Reading a nanobody interface on a 2-iminobutanoate/2-iminopropanoate deaminase

The target is a 2-iminobutanoate/2-iminopropanoate deaminase from Acetobacter, and the binder is a nanobody of 121 residues. Proteins of this family clear reactive imine and enamine intermediates of metabolism. Every structure here is modelled, and every effect on binding is inferred from how a structure prediction model scores the interface; nothing is measured.

Target sequence: MAHTRLRPFNTKDTYPEQELDNDLCQAVITQNTIYLRGQVPQDLDTRENVGVGDPAAQAEKVMDNIELLLSEADAKLTDICKVTVYLTDIRYREATYRVLGRRMKGVFPVFTGLVVVALARPEWLIEVDVIAERE

Starting binder sequence: QVQLVESGGGLVQAGGSLRLSCAASGFTGSITRMAWYRQAPGKEREWVAAIYIRAGILRYADSVKGRFTISRDNAKNTVYLQMNSLKPEDTAVYYCNVAYFPSRTSVEEYWGQGTQVTVSA

Co-folded model of the target and the binder:
Amino acid sequence: MAHTRLRPFNTKDTYPEQELDNDLCQAVITQNTIYLRGQVPQDLDTRENVGVGDPAAQAEKVMDNIELLLSEADAKLTDICKVTVYLTDIRYREATYRVLGRRMKGVFPVFTGLVVVALARPEWLIEVDVIAERE
Amino acid sequence: QVQLVESGGGLVQAGGSLRLSCAASGFTGSITRMAWYRQAPGKEREWVAAIYIRAGILRYADSVKGRFTISRDNAKNTVYLQMNSLKPEDTAVYYCNVAYFPSRTSVEEYWGQGTQVTVSA
């Protein structure tokens, strides 16, 4: 396999309620590029949903997950290049963006924000994609 | 050769303490995460605590917060789990887990053999 895969899992084991059989992972690393799975406000180790009903708390958890995965990939928040944010309601935008802006102060990522009809679980109000580049 | 050797398990009375150690050797690249997991008989393996090396972040499962402390020594080759106020439900085999980059494009995950912790009521 030419690429490194961090935290591989199958959806039948992690999300049995979805009744899907998909092999995924939390990150793919090529030479210097790190692709994170879209991060949701769910704990990476316990799978517990965090901050239900609270977009700011969810954004904090999402950024915690991003930082932990980048650390596991031997990278830092300052290695982030591209961020895409998915919201389920435009009214969550400012609370979400305040958290992301604070957590990524000085990083200067390229940034896209979108409102979508739904995410994979109704309790997830936000999801964030990240592409990073290591030195 | 990468090796992880756990030690410090044993039998202890409820309310007591144990300190687990995991000595890591044979690494020629970057260790990015060191963690403890546990598995009780008939149950799935569960995460207990982790150190995320580059971020400098310590994490704990809710069931052990305030009672367990993960740490790493100055040599950065040994991770510890200080377990205080032990309860019978903490009884399990405890496993050390390390994420390691031998090169920039490969990651390997290593598990120790496990050390038994038994907490009697």

Residues are numbered sequentially along each chain as shown, not by an antibody scheme. The site poses a mixed chemical problem. The target offers acidic residues (D43, D45, D64, E67, E72, D74), but basic ones (R7, K61, K76, R103, R134) lie among them, so a charge that suits one neighbour may trouble another. Between them are small apolar patches, such as L68 on a helix, I29 and L6 on strands, and A73. The starting binder meets this surface with all three CDRs and framework residue W47. In each problem below, one substitution is made in the baseline, meaning the best design so far.

True or false: relative to the baseline, which is the starting design, A55K in CDR2 would favor binding to the target.
Prediction: False; it is expected to disfavor binding, and the baseline keeps A55. In the baseline, the binder's A55 makes a backbone H-bond to the target's S71. The model finds no reliable placement for the variant, so the contacts of K55 cannot be read. One possible reason is size: lysine is much longer than alanine and may not fit where A55 sits.

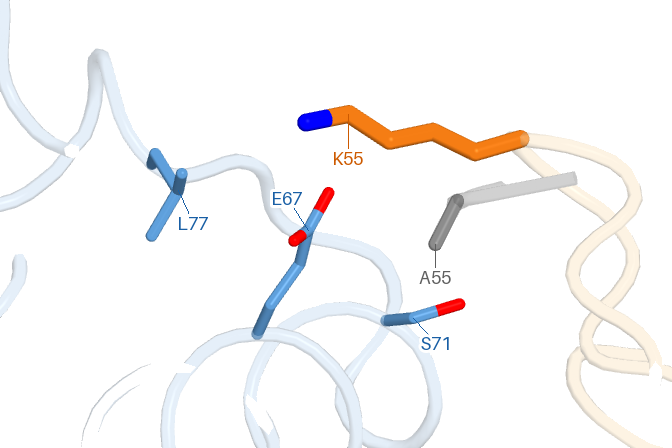
Close-up of A55K, with the variant laid onto the earlier design's pose: old side chain gray, new one orange, and target residues E67, S71 and L77 blue. In every panel, a dashed line is a polar contact in that particular model; a bond that most other predictions lack is treated as absent in the text.

Assume R54G were introduced in CDR2. Is binding to the target predicted to drop?
Prediction: Yes, it is predicted to drop, and R54 stays in the baseline. The binder's R54 forms a salt bridge with the target's D74, packs against S71, D74, A75 and K76, and makes a backbone H-bond to S71. Glycine has no side chain with which to replace the charge or the packing, which probably explains the loss. The variant's pose is too uncertain to show what remains.

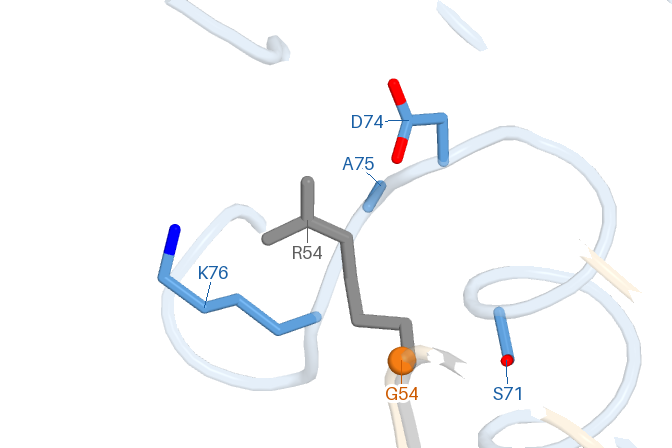
Close-up of R54G, with target residues S71, D74, A75 and K76.

Predict the outcome of Y52R, also in CDR2, on complex formation with the target.
Prediction: Complex formation is predicted to be strongly disfavoured, so Y52 is retained. In the baseline, the binder's Y52 H-bonds to the target's R7 and D45 and packs against L68. Arginine lacks the aromatic ring, and the loss of tyrosine's combined polar and aromatic character is a plausible cause. Again the model does not settle on a trustworthy pose, so the new contacts stay unknown.

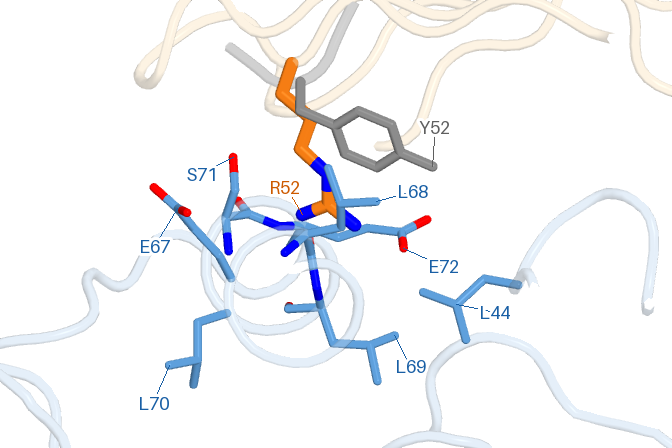
Close-up of Y52R, with the variant laid onto the earlier design's pose and target residues including R7's neighbour on the interface, L68, along with L44, E67, S71 and E72.

Estimate whether S30R, in CDR1, improves, impairs, or maintains binding.
Prediction: Likely improves; R30 enters the baseline. The binder's S30 has only marginal contact with the target's D74, whereas R30 packs against D74 and forms a salt bridge with it. The pairing of opposite charges is a likely source of the gain. Elsewhere the exchange is mixed: the binder's Y52 now packs on S71 but gives up its H-bond to D45.

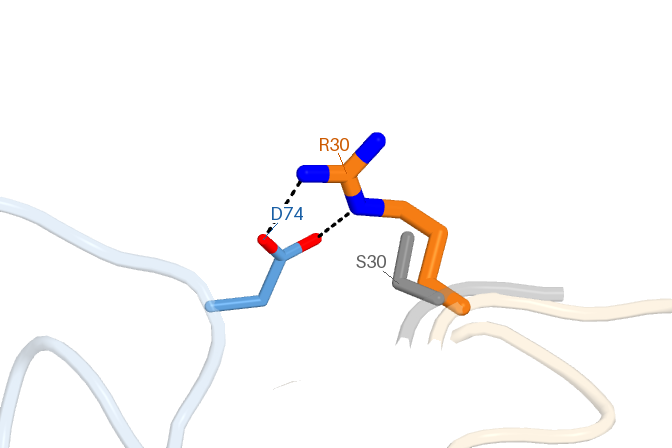
Close-up of S30R, with target residue D74.

True or false: relative to the baseline, which now carries R30, A55L would favor binding to the target.
Prediction: False; it is expected to disfavor binding, and A55 remains. L55 keeps the backbone H-bond to the target's S71 and even adds packing against E67, S71 and K76. Yet the binder's R33 no longer packs on E72, nor Y52 on S71. The bulk of leucine may disturb these neighbours, so extra contact at one position need not mean a better predicted interface.

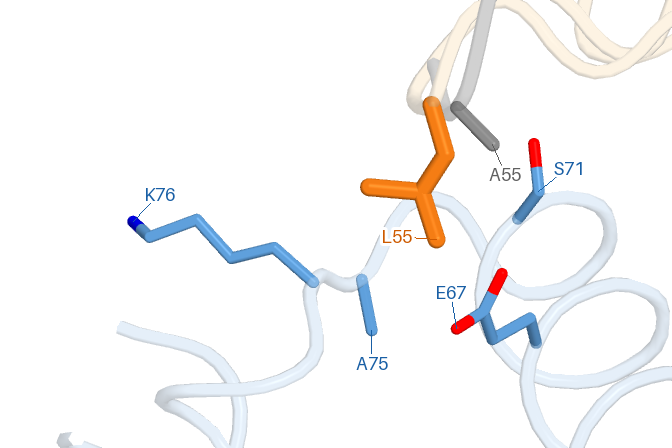
Close-up of A55L, with target residues E67, S71, A75 and K76.

Assume A55Q were introduced instead. Is binding to the target predicted to drop?
Prediction: Yes, and by a large margin; the baseline is unchanged. A55 contributes its backbone H-bond to the target's S71, but the model gives no dependable pose for Q55, so the fate of that bond cannot be judged. Glutamine is larger than alanine, which may again be the difficulty. Size alone does not explain why the predicted loss is so large.

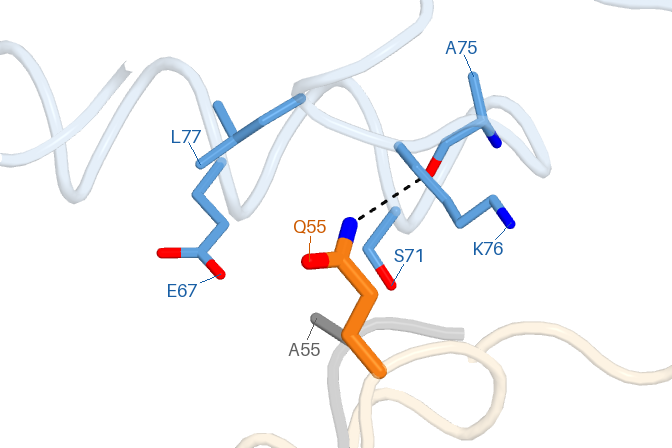
Close-up of A55Q, with target residues E67, S71, A75, K76 and L77.

Predict the outcome of I57R, in CDR2, on complex formation with the target.
Prediction: Complex formation is predicted to be favoured, and R57 joins R30 in the baseline. The binder's I57 packs against the target's E67 and L68. R57 still packs on L68 and adds salt bridges with D64 and E67, although it also comes near the like-charged R103. The new attraction to two acids probably outweighs that repulsion. Nearby, Y52 regains its H-bond to D45 and A55 now packs on E67.

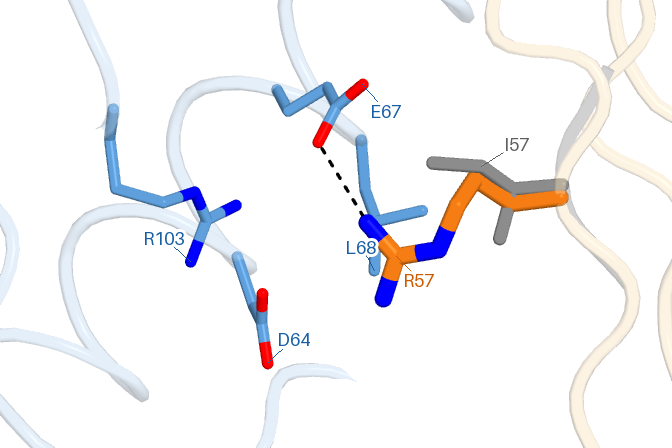
Close-up of I57R, with target residues D64, E67, L68 and R103.

Estimate whether R54N improves, impairs, or maintains binding.
Prediction: Likely impairs; R54 is kept. N54 retains the backbone H-bond to the target's S71 and packing on that residue, and its side chain H-bonds to the backbone of S71 and to D74. What disappears is the salt bridge with D74, together with packing on D74, A75 and K76. Asparagine is shorter and uncharged, so its H-bonds probably do not make up for what arginine supplied.

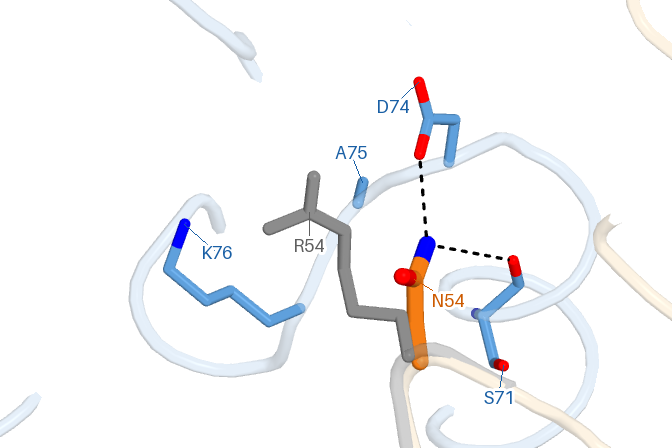
Close-up of R54N, with target residues S71, D74, A75 and K76.

True or false: relative to the baseline, V107W in CDR3 would favor binding to the target.
Prediction: True; it is expected to favor binding, and W107 is carried forward with R30 and R57. The contacts do not readily explain this. V107 and W107 both pack on the target's T4 and L6, while elsewhere the binder loses a salt bridge from R33 to D45 and a backbone H-bond from S106 to T4. Tryptophan's larger aromatic surface may help, but that is only a possibility.

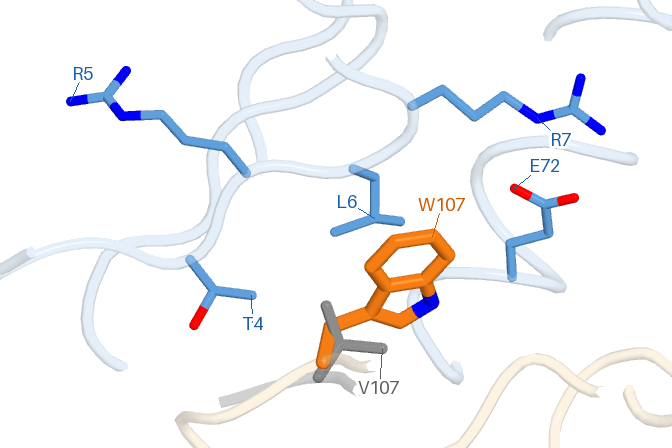
Close-up of V107W, with target residues T4, R5, L6, R7 and E72.

Assume R30K were introduced in CDR1. Is binding to the target predicted to drop?
Prediction: No, it is predicted to rise, and K30 replaces R30 in the baseline. The two side chains make the same listed contacts, packing on the target's D74 and forming a salt bridge with it. The only noted change is that the binder's T32 stops packing on D74. Both residues are positively charged, which fits the preserved salt bridge, but nothing in the contacts shows why lysine should be preferred.

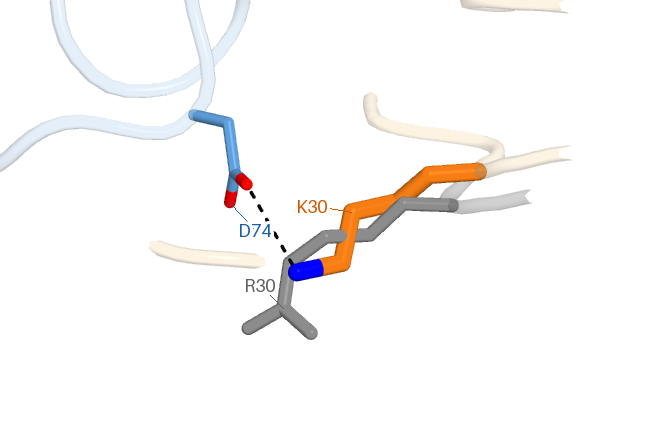
Close-up of R30K, with target residue D74.

Predict the outcome of R57I, which restores the starting residue in CDR2, on complex formation with the target.
Prediction: It is predicted to leave complex formation about unaffected, and the baseline keeps R57. I57 gives up the salt bridges with the target's D64 and E67 but packs on E67 and L68, and it removes the like-charge approach to R103. The binder's Y52 loses its H-bond to D45 and its packing on E72, and A55 its packing on E67, while T32 gains packing on D74. Apolar contact may offset the lost charge pairing here, so the advantage of arginine at 57 seems to depend on the rest of the binder.

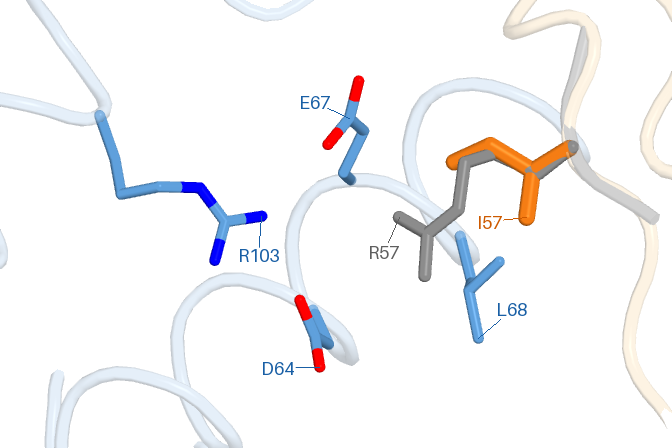
Close-up of R57I, with target residues D64, E67, L68 and R103.

Estimate whether R33Y, in CDR1, improves, impairs, or maintains binding.
Prediction: Likely impairs, and severely; R33 stays. The binder's R33 packs on the target's E72 and forms a salt bridge with it, despite lying near the like-charged R7. Y33 keeps the packing but, being neutral, cannot keep the salt bridge, and this is the likeliest cause. Other contacts shift as well: R54 no longer packs on K76, A55 leaves E67, and W107 trades packing on R7 for packing on T4.

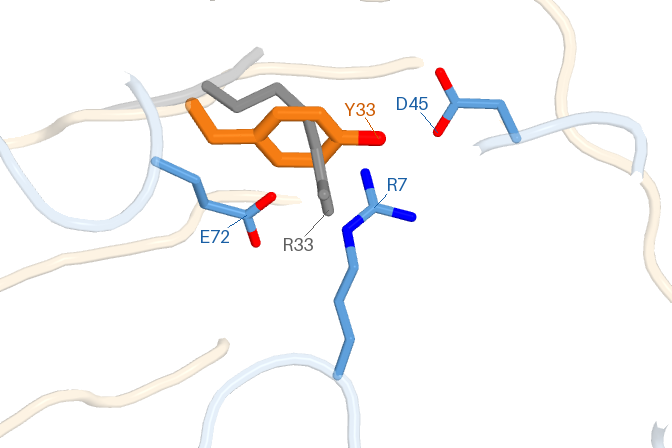
Close-up of R33Y, with target residues R7, D45 and E72.

True or false: relative to the baseline, F101D in CDR3 would favor binding to the target.
Prediction: False; it is expected to disfavor binding strongly, and F101 is retained. The binder's F101 packs on the target's I29 and A73. D101 holds no lasting contact with the target, and R104 loses its H-bond to N32. Replacing a large aromatic side chain with a small charged one plausibly leaves this part of the interface without support.

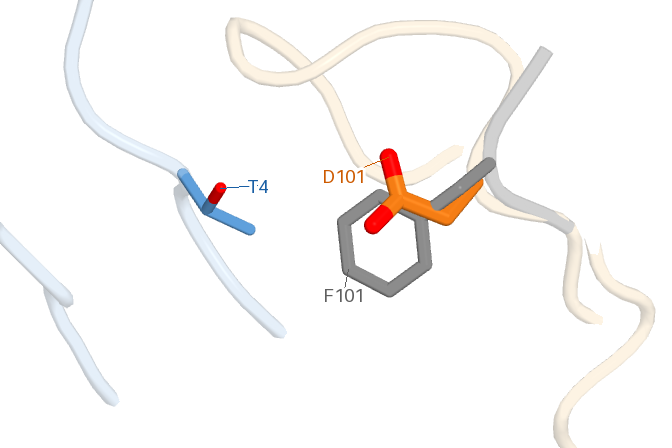
Close-up of F101D, with the old binder laid onto the new pose and target residue T4.

Assume R59G were introduced in CDR2. Is binding to the target predicted to drop?
Prediction: Yes, predicted to drop by a large margin, so R59 remains. The binder's R59 forms salt bridges with the target's D43 and D45 and packs on L68, even with K61 close by. G59 makes no stable contact with the target. Losing the positive charge that answers two acids is the likely reason. The few contacts gained elsewhere, T32 packing on D74 and W107 on T4, evidently do not compensate in the model.

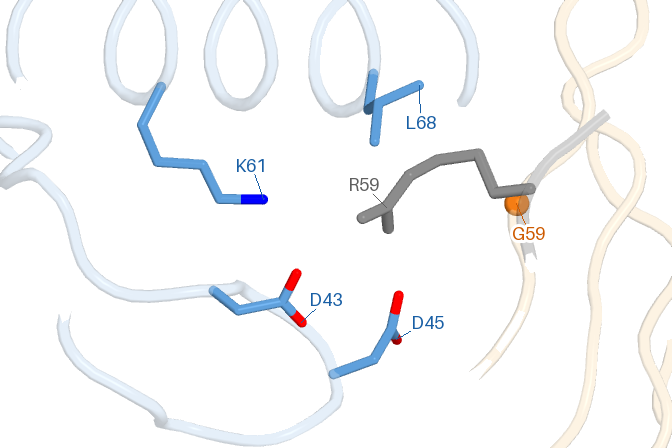
Close-up of R59G, with target residues D43, D45, K61 and L68.

Predict the outcome of F101R, in CDR3, on complex formation with the target.
Prediction: It is predicted to leave complex formation about unaffected, and the baseline keeps F101. R101 loses the packing on the target's I29 but still packs on A73 and H-bonds to its backbone, though it sits near the like-charged R134. The binder also gains packing from T32 on D74 and from T105 on Q31, plus a backbone H-bond from S106 to T4. Arginine is long enough to keep a hold on this patch, which may be why little changes.

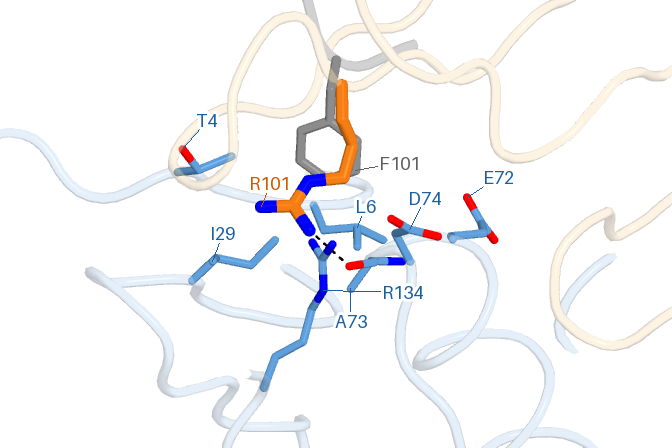
Close-up of F101R, with target residues T4, L6, I29, E72, A73, D74 and R134.

Estimate whether Y52P, in CDR2, improves, impairs, or maintains binding.
Prediction: Likely impairs, and severely; Y52 stays. In this baseline, the binder's Y52 H-bonds to the target's R7 and D45 and packs on L68, S71 and E72. P52 keeps no durable contact, and R54 loses its backbone H-bond to S71 and its packing on S71 and K76. Proline cannot offer tyrosine's hydroxyl or aromatic ring, which probably accounts for much of the loss.

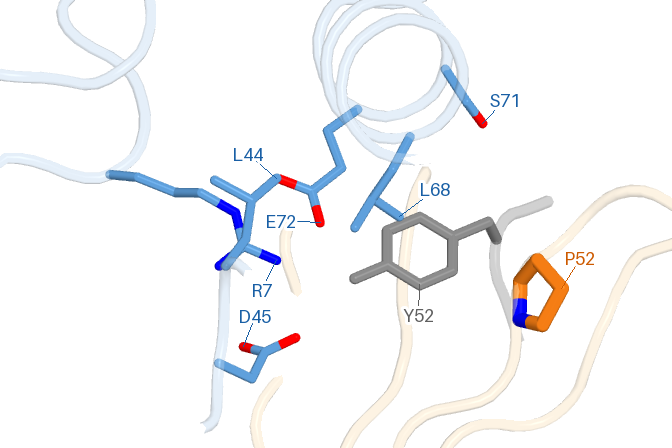
Close-up of Y52P, with target residues R7, L44, D45, L68, S71 and E72.

The overall best is therefore the baseline reached with R30K. It differs from the starting design by S30K, I57R and V107W, and its predicted binding is far better than the start's.

Final binder sequence: QVQLVESGGGLVQAGGSLRLSCAASGFTGKITRMAWYRQAPGKEREWVAAIYIRAGRLRYADSVKGRFTISRDNAKNTVYLQMNSLKPEDTAVYYCNVAYFPSRTSWEEYWGQGTQVTVSA

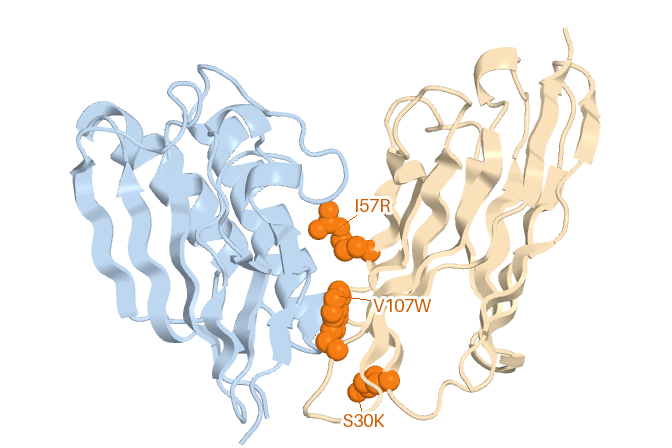
The whole final complex, with the target pale blue, the binder pale orange, and the side chains that differ from the start shown as orange spheres.

What does this target want from a binder? The predictions favor positive side chains placed against its acids. Position 30 favors a positive charge facing D74, with lysine ahead of arginine for reasons the contacts do not show. R33 answers E72, R54 answers D74, and R59 answers D43 and D45; every replacement tried at these three positions removes the charge and is predicted to weaken binding. Arginine at 57 can reach D64 and E67, but its benefit is less certain, since isoleucine scores about as well in the later baseline.

Position 52 favors tyrosine, which combines H-bonds to R7 and D45 with packing on L68; neither arginine nor proline stands in for it. Position 55 favors small alanine, as lysine, leucine and glutamine are all predicted to be worse. Position 101 needs a side chain that keeps touching A73: phenylalanine and arginine serve about equally, while aspartate does not. Tryptophan is favored over valine at 107, near L6, though the cause remains open. W47, R104 and T105 also touch the target, but no substitution tests them.

The things to avoid, then, are removing a positive charge that pairs with an acid, adding bulk at 55, and trading a side chain that reaches the target for one that does not. Contact lists deserve caution too: A55L gains packing and is still predicted to bind less well.